Q: What surface of the target does this minibinder cover?
The target is a bacterial acetyltransferase of the isoleucine patch superfamily: MRFQRASQTKSELETSLKECRRRPHSNIHKGKLILSPEIFTTAGSQTNVVISRFSILDNTGSIHIGPWCMIGARARIYTHDHCHQGREPLLAIQERHGVVWQDKYFGKDVWIHENAIVLYQASILPDGFVLGAGSVLTKNPGSYEIWAGVPAKKIADRRELSPTEIKTFFEKPAFSLKEYLHLDELNDTRF
The starting binder has 63 residues: MYEAIVDLPAGVMVQLPFGNQYFFPEDTELIFESKSLERIEAIAKAFKEANPDVDYSMRIEES

Computed backbone of the complex, before any changes:
């Protein structure tokens, strides 16, 4: 008893700070992160699911990620939102009711580009979906669709893009270093 | 269905076996799932080899 009291002042403070830092939020659900990888053997790549640096996976709801998915750098994947109804402070509403949340499912081969935001309302990101960089997805897209913007809208369908055109995509870059260097040969003072 | 279940404490940097490094800011239950036990065992082995100094626990379960 007395020995415990002699160390209690510091120990009691450290315990109180530790308990304060570990205090859970009331009414906040904690989900799981589920990855379903497959071996990608035909291209020799072993990359199956990529979650890039500084992205945020909000696990209030569970997040299911199928094979060959990429979550780009600084992307935000949300599974919850807050009630905004009425004039009551939002933290007071959260204390009584918690948050709205739902699980999120990524199919296969889903690509979320850098800085994109996926709001909780988009609960299903189906096979082959692509979200453009810096976009905000607010609802479920279709399979193999490409969406971009704020709010994101469909801009293309991968199934309408010919696979035989892949080589053409890479053959003629918009910039040629050789052509650029010849601009110095036109070093005209009027240029 | 087989699962490799990894309990990650908040604040760990993890090398994902088929991905890149990712920082987990909160306590996370990370689950790899497959119908193939052989694949799950390979994933678990790869995870352990990639993360020798990370504070986690891991188990394999059939679900």

A: It covers largely hydrophobic strands, target residues 32 to 35 and 49 to 51, and a helical patch around target P37. Binder strand 4 pairs backbone to backbone with the first stretch, while strand 3 and the loop before it meet the second. All structures and binding changes here come from computation rather than laboratory measurement. Residues are the binder's unless I assign them to the target.

Q: For the first round, does I31->D + F32->W strengthen, weaken or preserve binding?

A: It weakens it greatly, by this estimate. On strand 4, I31 lies against target K32 and I34 and makes backbone hydrogen bonds to target L33 and L35, while F32 covers that same L35. The variant has no reliable placement. Aspartate is a poor strand former and may disturb the pairing, but this round cannot separate the mutations.

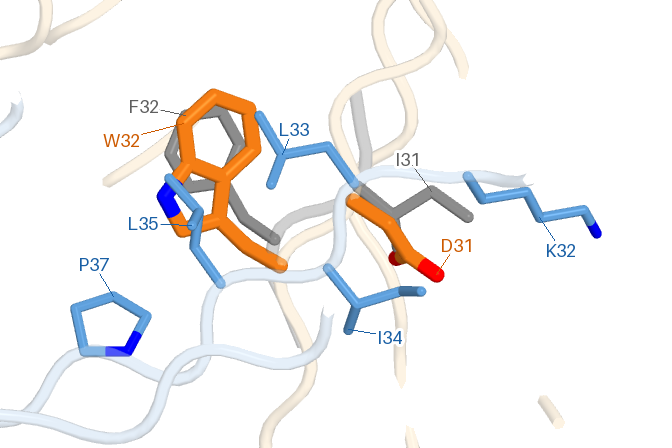
I31->D + F32->W laid onto the earlier pose, with old side chains gray, new ones orange, and target K32, L33, I34, L35 and P37 blue. Only one of the repeated predictions is pictured each time, with dashes for its possible hydrogen bonds; the text goes by what most predictions agree on, which may be fewer bonds.

Q: Imagine the starting binder with only L30->N. How would its affinity compare?

A: Its predicted affinity is far lower. L30, also on strand 4, nestles against target L33 and L35, and with asparagine no dependable complex emerges. A polar amide probably cannot replace the greasy contact among these leucines.

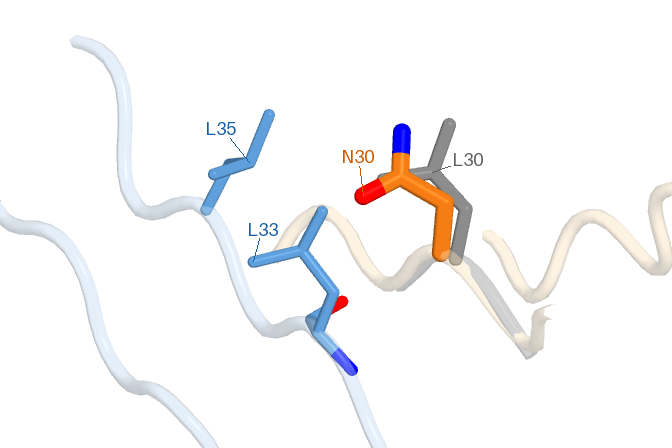
L30->N laid onto the earlier pose, beside target L33 and L35.

Q: Is binding gained or reduced with F18->S + G19->F + F24->W + E29->Q?

A: Reduced, in the prediction. Originally, loop residue F18 rests on target P37 and N48, G19 bonds to the backbone of target V49, F24 meets target L33, and E29 meets target K32. The variant's position is uncertain, so no single mutation can be blamed.

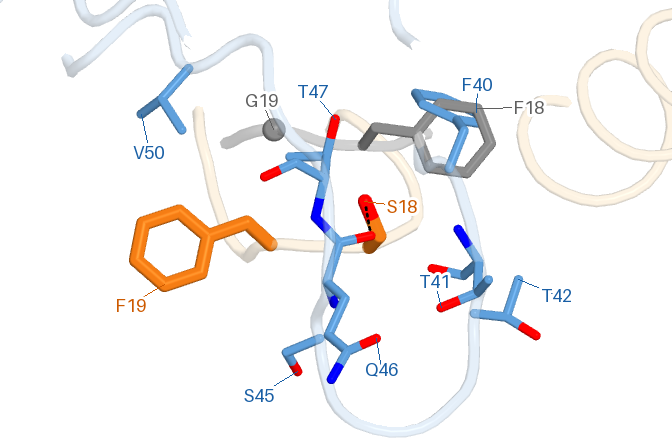
F18->S + G19->F, with target residues including F40, Q46, T47 and V50.

Q: Might E29->W + I31->A be expected to bind more poorly?

A: No, it is predicted to bind better, and becomes the best design so far. Both positions keep their backbone pairing. W29 reaches target K30 as well as K32, plausibly laying its ring along the lysines' hydrocarbon stems. A31 still touches target I34 but leaves target K32, which gains a salt bridge with E3. N20 also picks up target V50. Either mutation could be responsible.

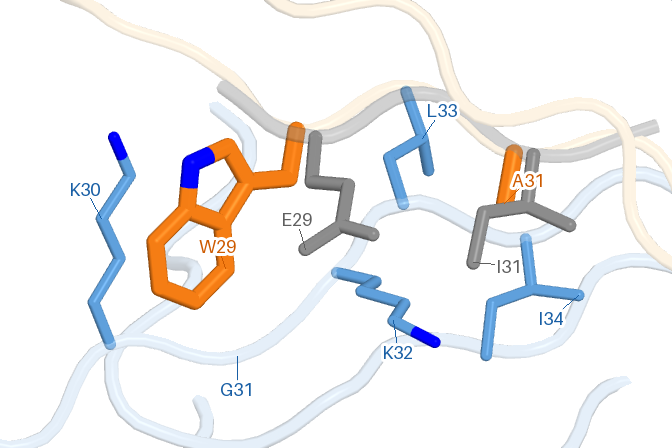
E29->W + I31->A beside target residues K30 through I34.

Q: What is the expected affinity change for F24->I on that new design?

A: A large decrease is expected. F24 on strand 3 leans on target L33, and the isoleucine version finds no convincing pose. Hydrophobicity alone seems insufficient, and the ring's reach or flat shape may be needed.

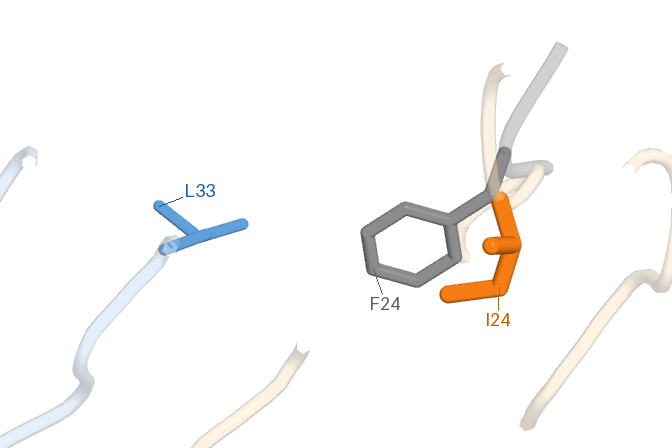
F24->I beside target L33.

Q: What change in affinity is expected from G19->Y + N20->F?

A: A steep computed drop. Both new rings on strand 3 touch target V50, but N20's hydrogen bond to the backbone of target I51 disappears. The binder shifts, F18 loses its backbone bonds to target N48 and V49, and L16 leaves target I51. The added bulk seems to pry this edge away, despite new contacts with target I39 and F40.

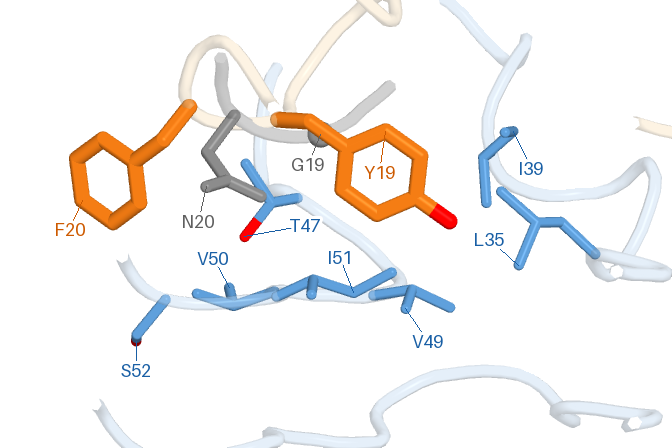
G19->Y + N20->F, with target residues including V49, V50 and I51.

Q: What is your best estimate for Y22->E + W29->E + A31->I + K35->D?

A: It weakens predicted binding sharply. Y22 on strand 3 lies against target I51 and S52 and bonds to the backbone of target S55, whereas K35 has no steady partner. The variant cannot be placed reliably. Positions 29 and 31 merely revert to their starting residues, so I suspect the charge replacing Y22's ring, though that is not isolated.

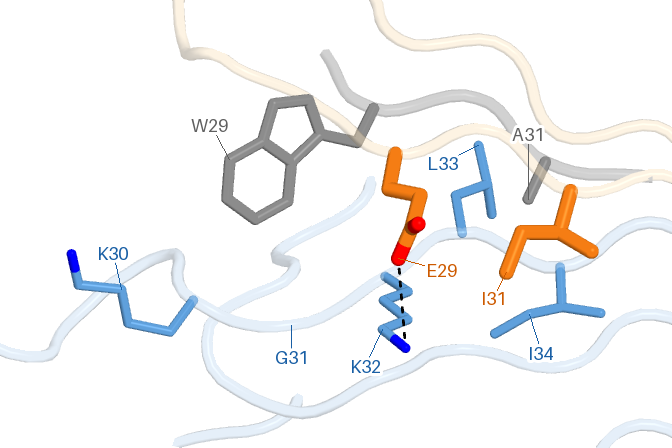
W29->E + A31->I beside target residues K30 through I34.

Q: Suppose only G19->E separates a variant from the best design so far. How does it compare?

A: Its modelled affinity is much lower. Like glycine, glutamate only grazes target V49, but neighbouring F18 loses its backbone bonds to target N48 and V49. A new salt bridge from D27 to target K30 does not compensate. Glycine may permit a backbone shape or close approach that a side chain prevents.

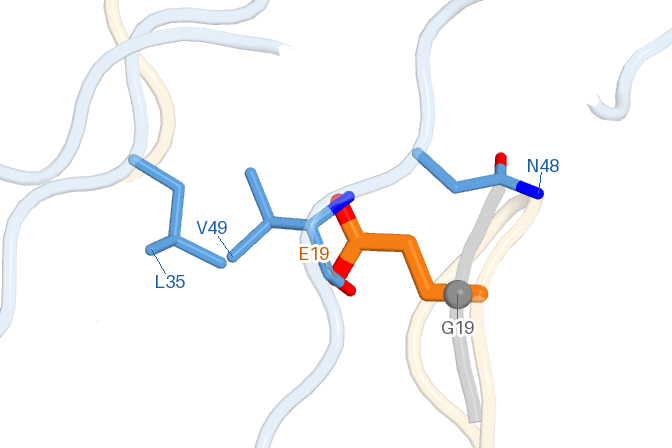
G19->E, with the old binder laid onto the new pose, near target L35, N48 and V49.

Q: Is binding gained or reduced with D7->E + F18->N + Y22->I + W29->P?

A: Reduced, as modelled. N18 touches target N48 without the former backbone bonds, and I22 keeps target I51 but loses target S52 and S55. P29 retains the contacts of W29, and position 7 has no steady partner either way. The binder shifts, and E33 loses its backbone bond to target L35. Frayed pairing along both stretches may explain the decline.

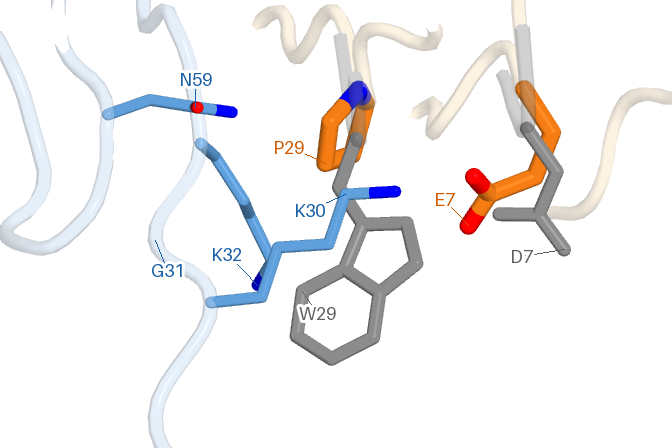
D7->E + W29->P, with target K30, G31, K32 and N59.

Q: Might E3->Y + L30->F bind more poorly?

A: Yes, much poorer binding is expected, with no trustworthy pose. Tyrosine on strand 1 cannot reproduce E3's salt bridge to target K32, and phenylalanine may crowd the space L30 fills against target L33 and L35. Either could account for it.

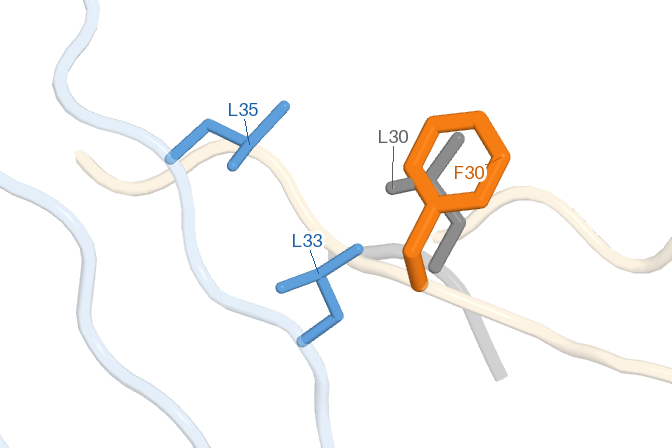
L30->F beside target L33 and L35.

Q: In short, what is the expected effect of W29->H + A31->D?

A: It is expected to diminish binding severely. The new contacts are too uncertain to read. Histidine offers target K30 and K32 less surface than tryptophan, and aspartate would put a charge where A31 meets hydrophobic target I34. The first round also included D31, which adds to the suspicion against it.

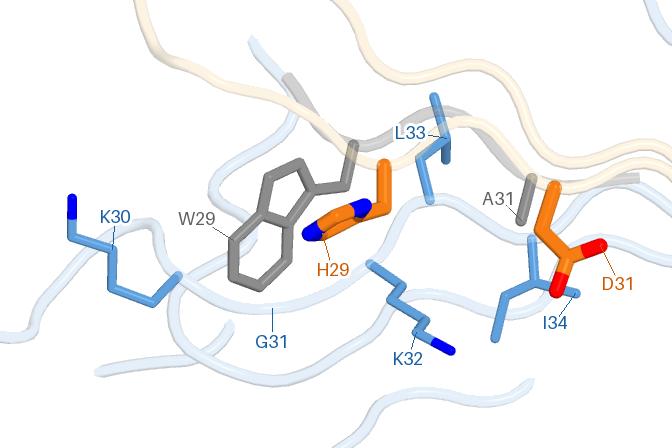
W29->H + A31->D beside target residues K30 through I34.

Q: What affinity change is expected for Q21->E?

A: None to speak of is predicted, so Q21 stays. Either side chain on strand 3 only brushes target I51, which probably explains the tolerance. D27 gains a hydrogen bond to target K30 without evident benefit.

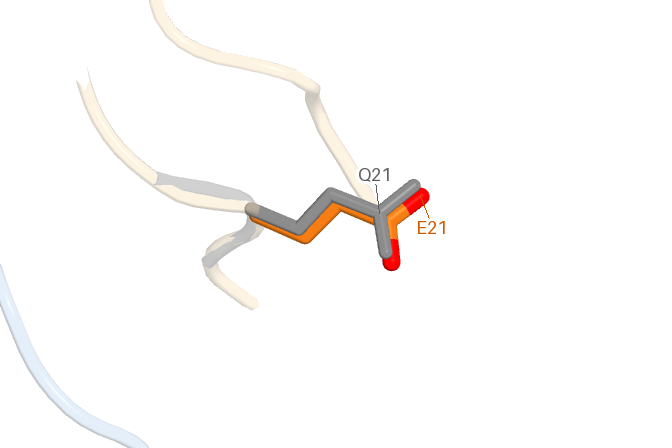
Q21->E, with no target residue near enough to be drawn.

Q: Does N20->H + A31->K + F32->L + I43->L strengthen, weaken or preserve binding?

A: It weakens it greatly, by this estimate, and leaves the pose unresolved. Histidine may not reproduce N20's bond to target I51, lysine brings positive charge near target K32, and leucine offers target L35 less surface than F32. I43, on the helix, only skims target P37 beforehand. Their separate effects are unknown.

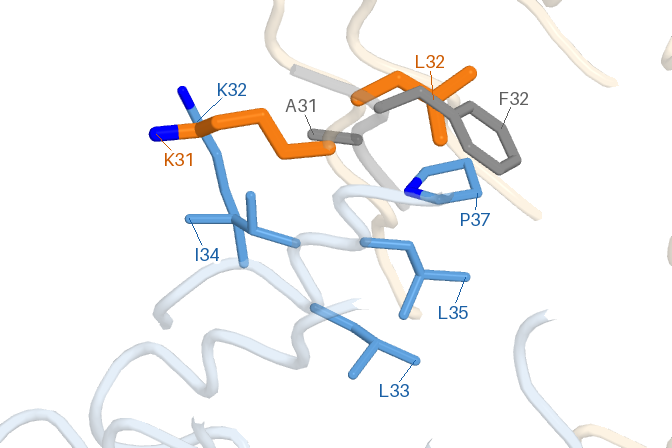
A31->K + F32->L laid onto the earlier pose, near target K32, L33, I34, L35 and P37.

Q: Imagine the best design so far with F32->W alone. How would its affinity compare?

A: Predicted affinity is higher, and the mutation is carried forward. The larger ring keeps target L35 and extends to target P37, which R39 now touches too, while F18 gains target T47. This broader packing apparently outweighs the lost backbone bonds from F18 to target V49 and E33 to target L35, and A31's lost contact with target I34. It also points to aspartate as the first round's problem, although the background differs.

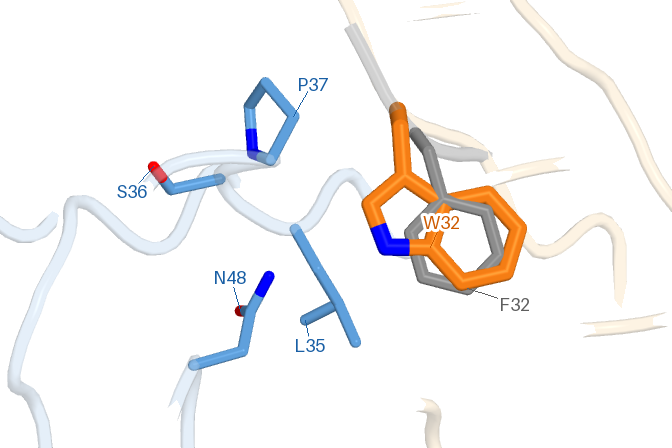
F32->W beside target L35, S36, P37 and N48.

Q: Is binding gained or reduced with N20->I + A31->Y?

A: Heavily reduced, according to the prediction, with no clear docking position. N20 sits against target V50 and I51 and bonds to the latter's backbone, which an isoleucine side chain cannot do. A31 now contributes only backbone pairing, and tyrosine may be too bulky there.

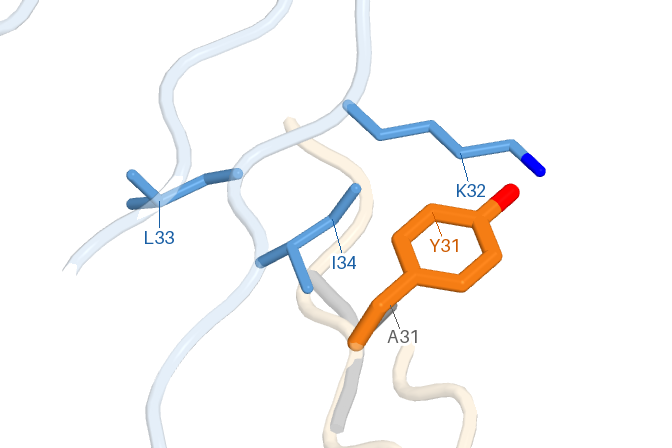
A31->Y beside target K32, L33 and I34.

Q: Might A4->V + F18->H + W29->L + R39->M bind more poorly?

A: No, better binding is expected, and all four mutations join the best design so far. H18 keeps target I39 and the backbone bond to target N48, but leaves target Q46 and T47. L29 keeps target K32 and its strand pairing, but leaves target K30. On the helix, M39 retains target P37 without arginine's salt bridge to target E38. Position 4 still has no steady contact. D27 also loses its salt bridge to target K30, and W32 its contact with target P37, so the contacts do not explain the gain.

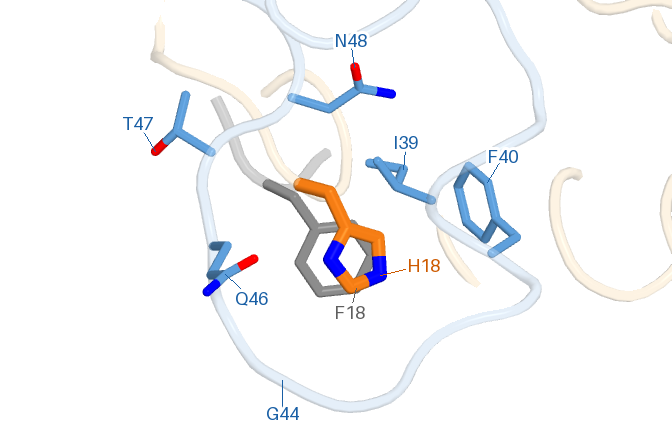
F18->H, with target residues including I39, Q46, T47 and N48.

Q: Briefly, what is the expected effect of G19->L?

A: It is expected to diminish binding greatly. Leucine reaches target T47, V49 and V50, where glycine hardly made contact. However, H18 loses its backbone bond to target N48, and L16 comes away from target L35 and I51. As with glutamate, a side chain here seems to dislodge its neighbours.

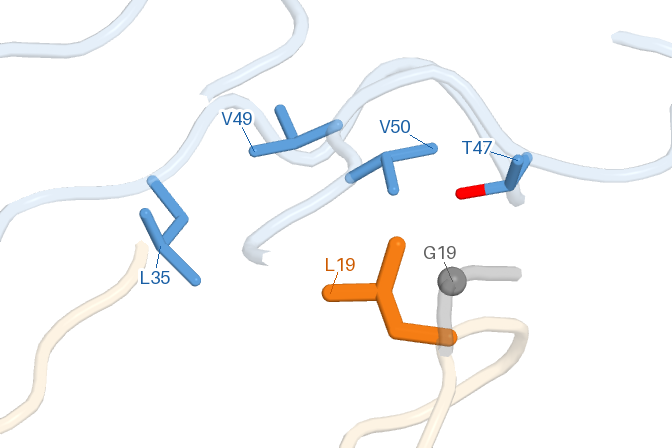
G19->L beside target L35, T47, V49 and V50.

Q: What is the expected affinity change for Q21->D + Y22->I + L30->F + I43->M?

A: A large predicted decrease. F30 and M43 keep their predecessors' partners, and D21 only skirts target I51 and R53. I22 holds target I51 but loses target S52 and the hydrogen bond to target S55. Elsewhere, W32 regains target P37 and E3 stops lying against target K32. Losing tyrosine is a plausible cause, though F30 may also fit poorly.

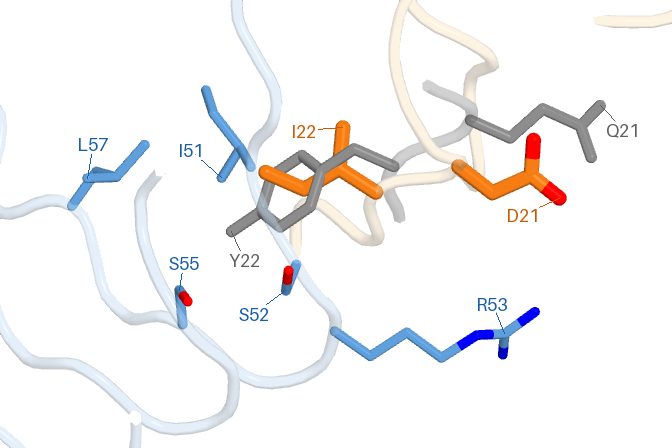
Q21->D + Y22->I, with target I51, S52, R53, S55 and L57.

Q: Which design is best overall?

A: The one carrying A4->V + F18->H + E29->L + I31->A + F32->W + R39->M relative to the start. It is predicted to bind far better than the starting binder, with a confidently modelled interface.
Its sequence is: MYEVIVDLPAGVMVQLPHGNQYFFPEDTLLAWESKSLEMIEAIAKAFKEANPDVDYSMRIEES

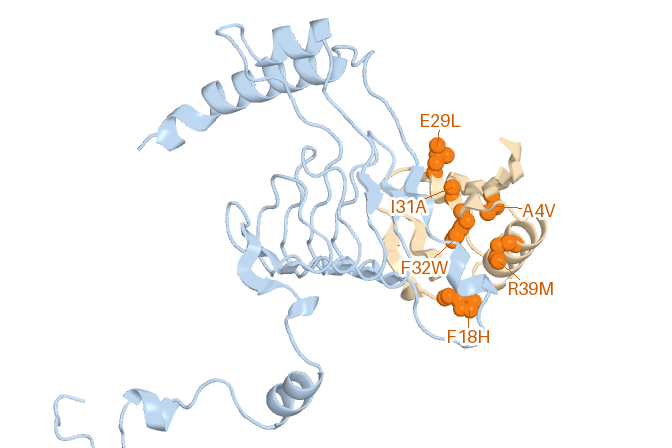
The whole final complex, with the target pale blue, the binder pale orange, and side chains that differ from the start as orange spheres.

Q: What does this target want from a binder?

A: The predictions favor backbone pairing surrounded by fitted hydrophobic side chains. Positions 29 and 31 pair with target L33 and L35, and position 18 bonds to target N48. L16, aromatic F24 and L30 cover the target's leucines, and tryptophan is preferred to phenylalanine at 32. N20 and Y22 combine packing with side-chain hydrogen bonds to the target's backbone. The favored design also has a hydrophobic residue at 29, a small one at 31, acidic E3 facing target K32, and M39 and I43 over target P37, though their individual contributions are not isolated.

The predictions most clearly disfavor replacing G19, trading F24's ring for isoleucine, or putting polar asparagine at 30. Combined mutations also argue against charge or a large ring at 31, phenylalanine at 30, and giving up N20 or Y22. Extra packing appears to be a poor trade when it costs the backbone bond to target N48.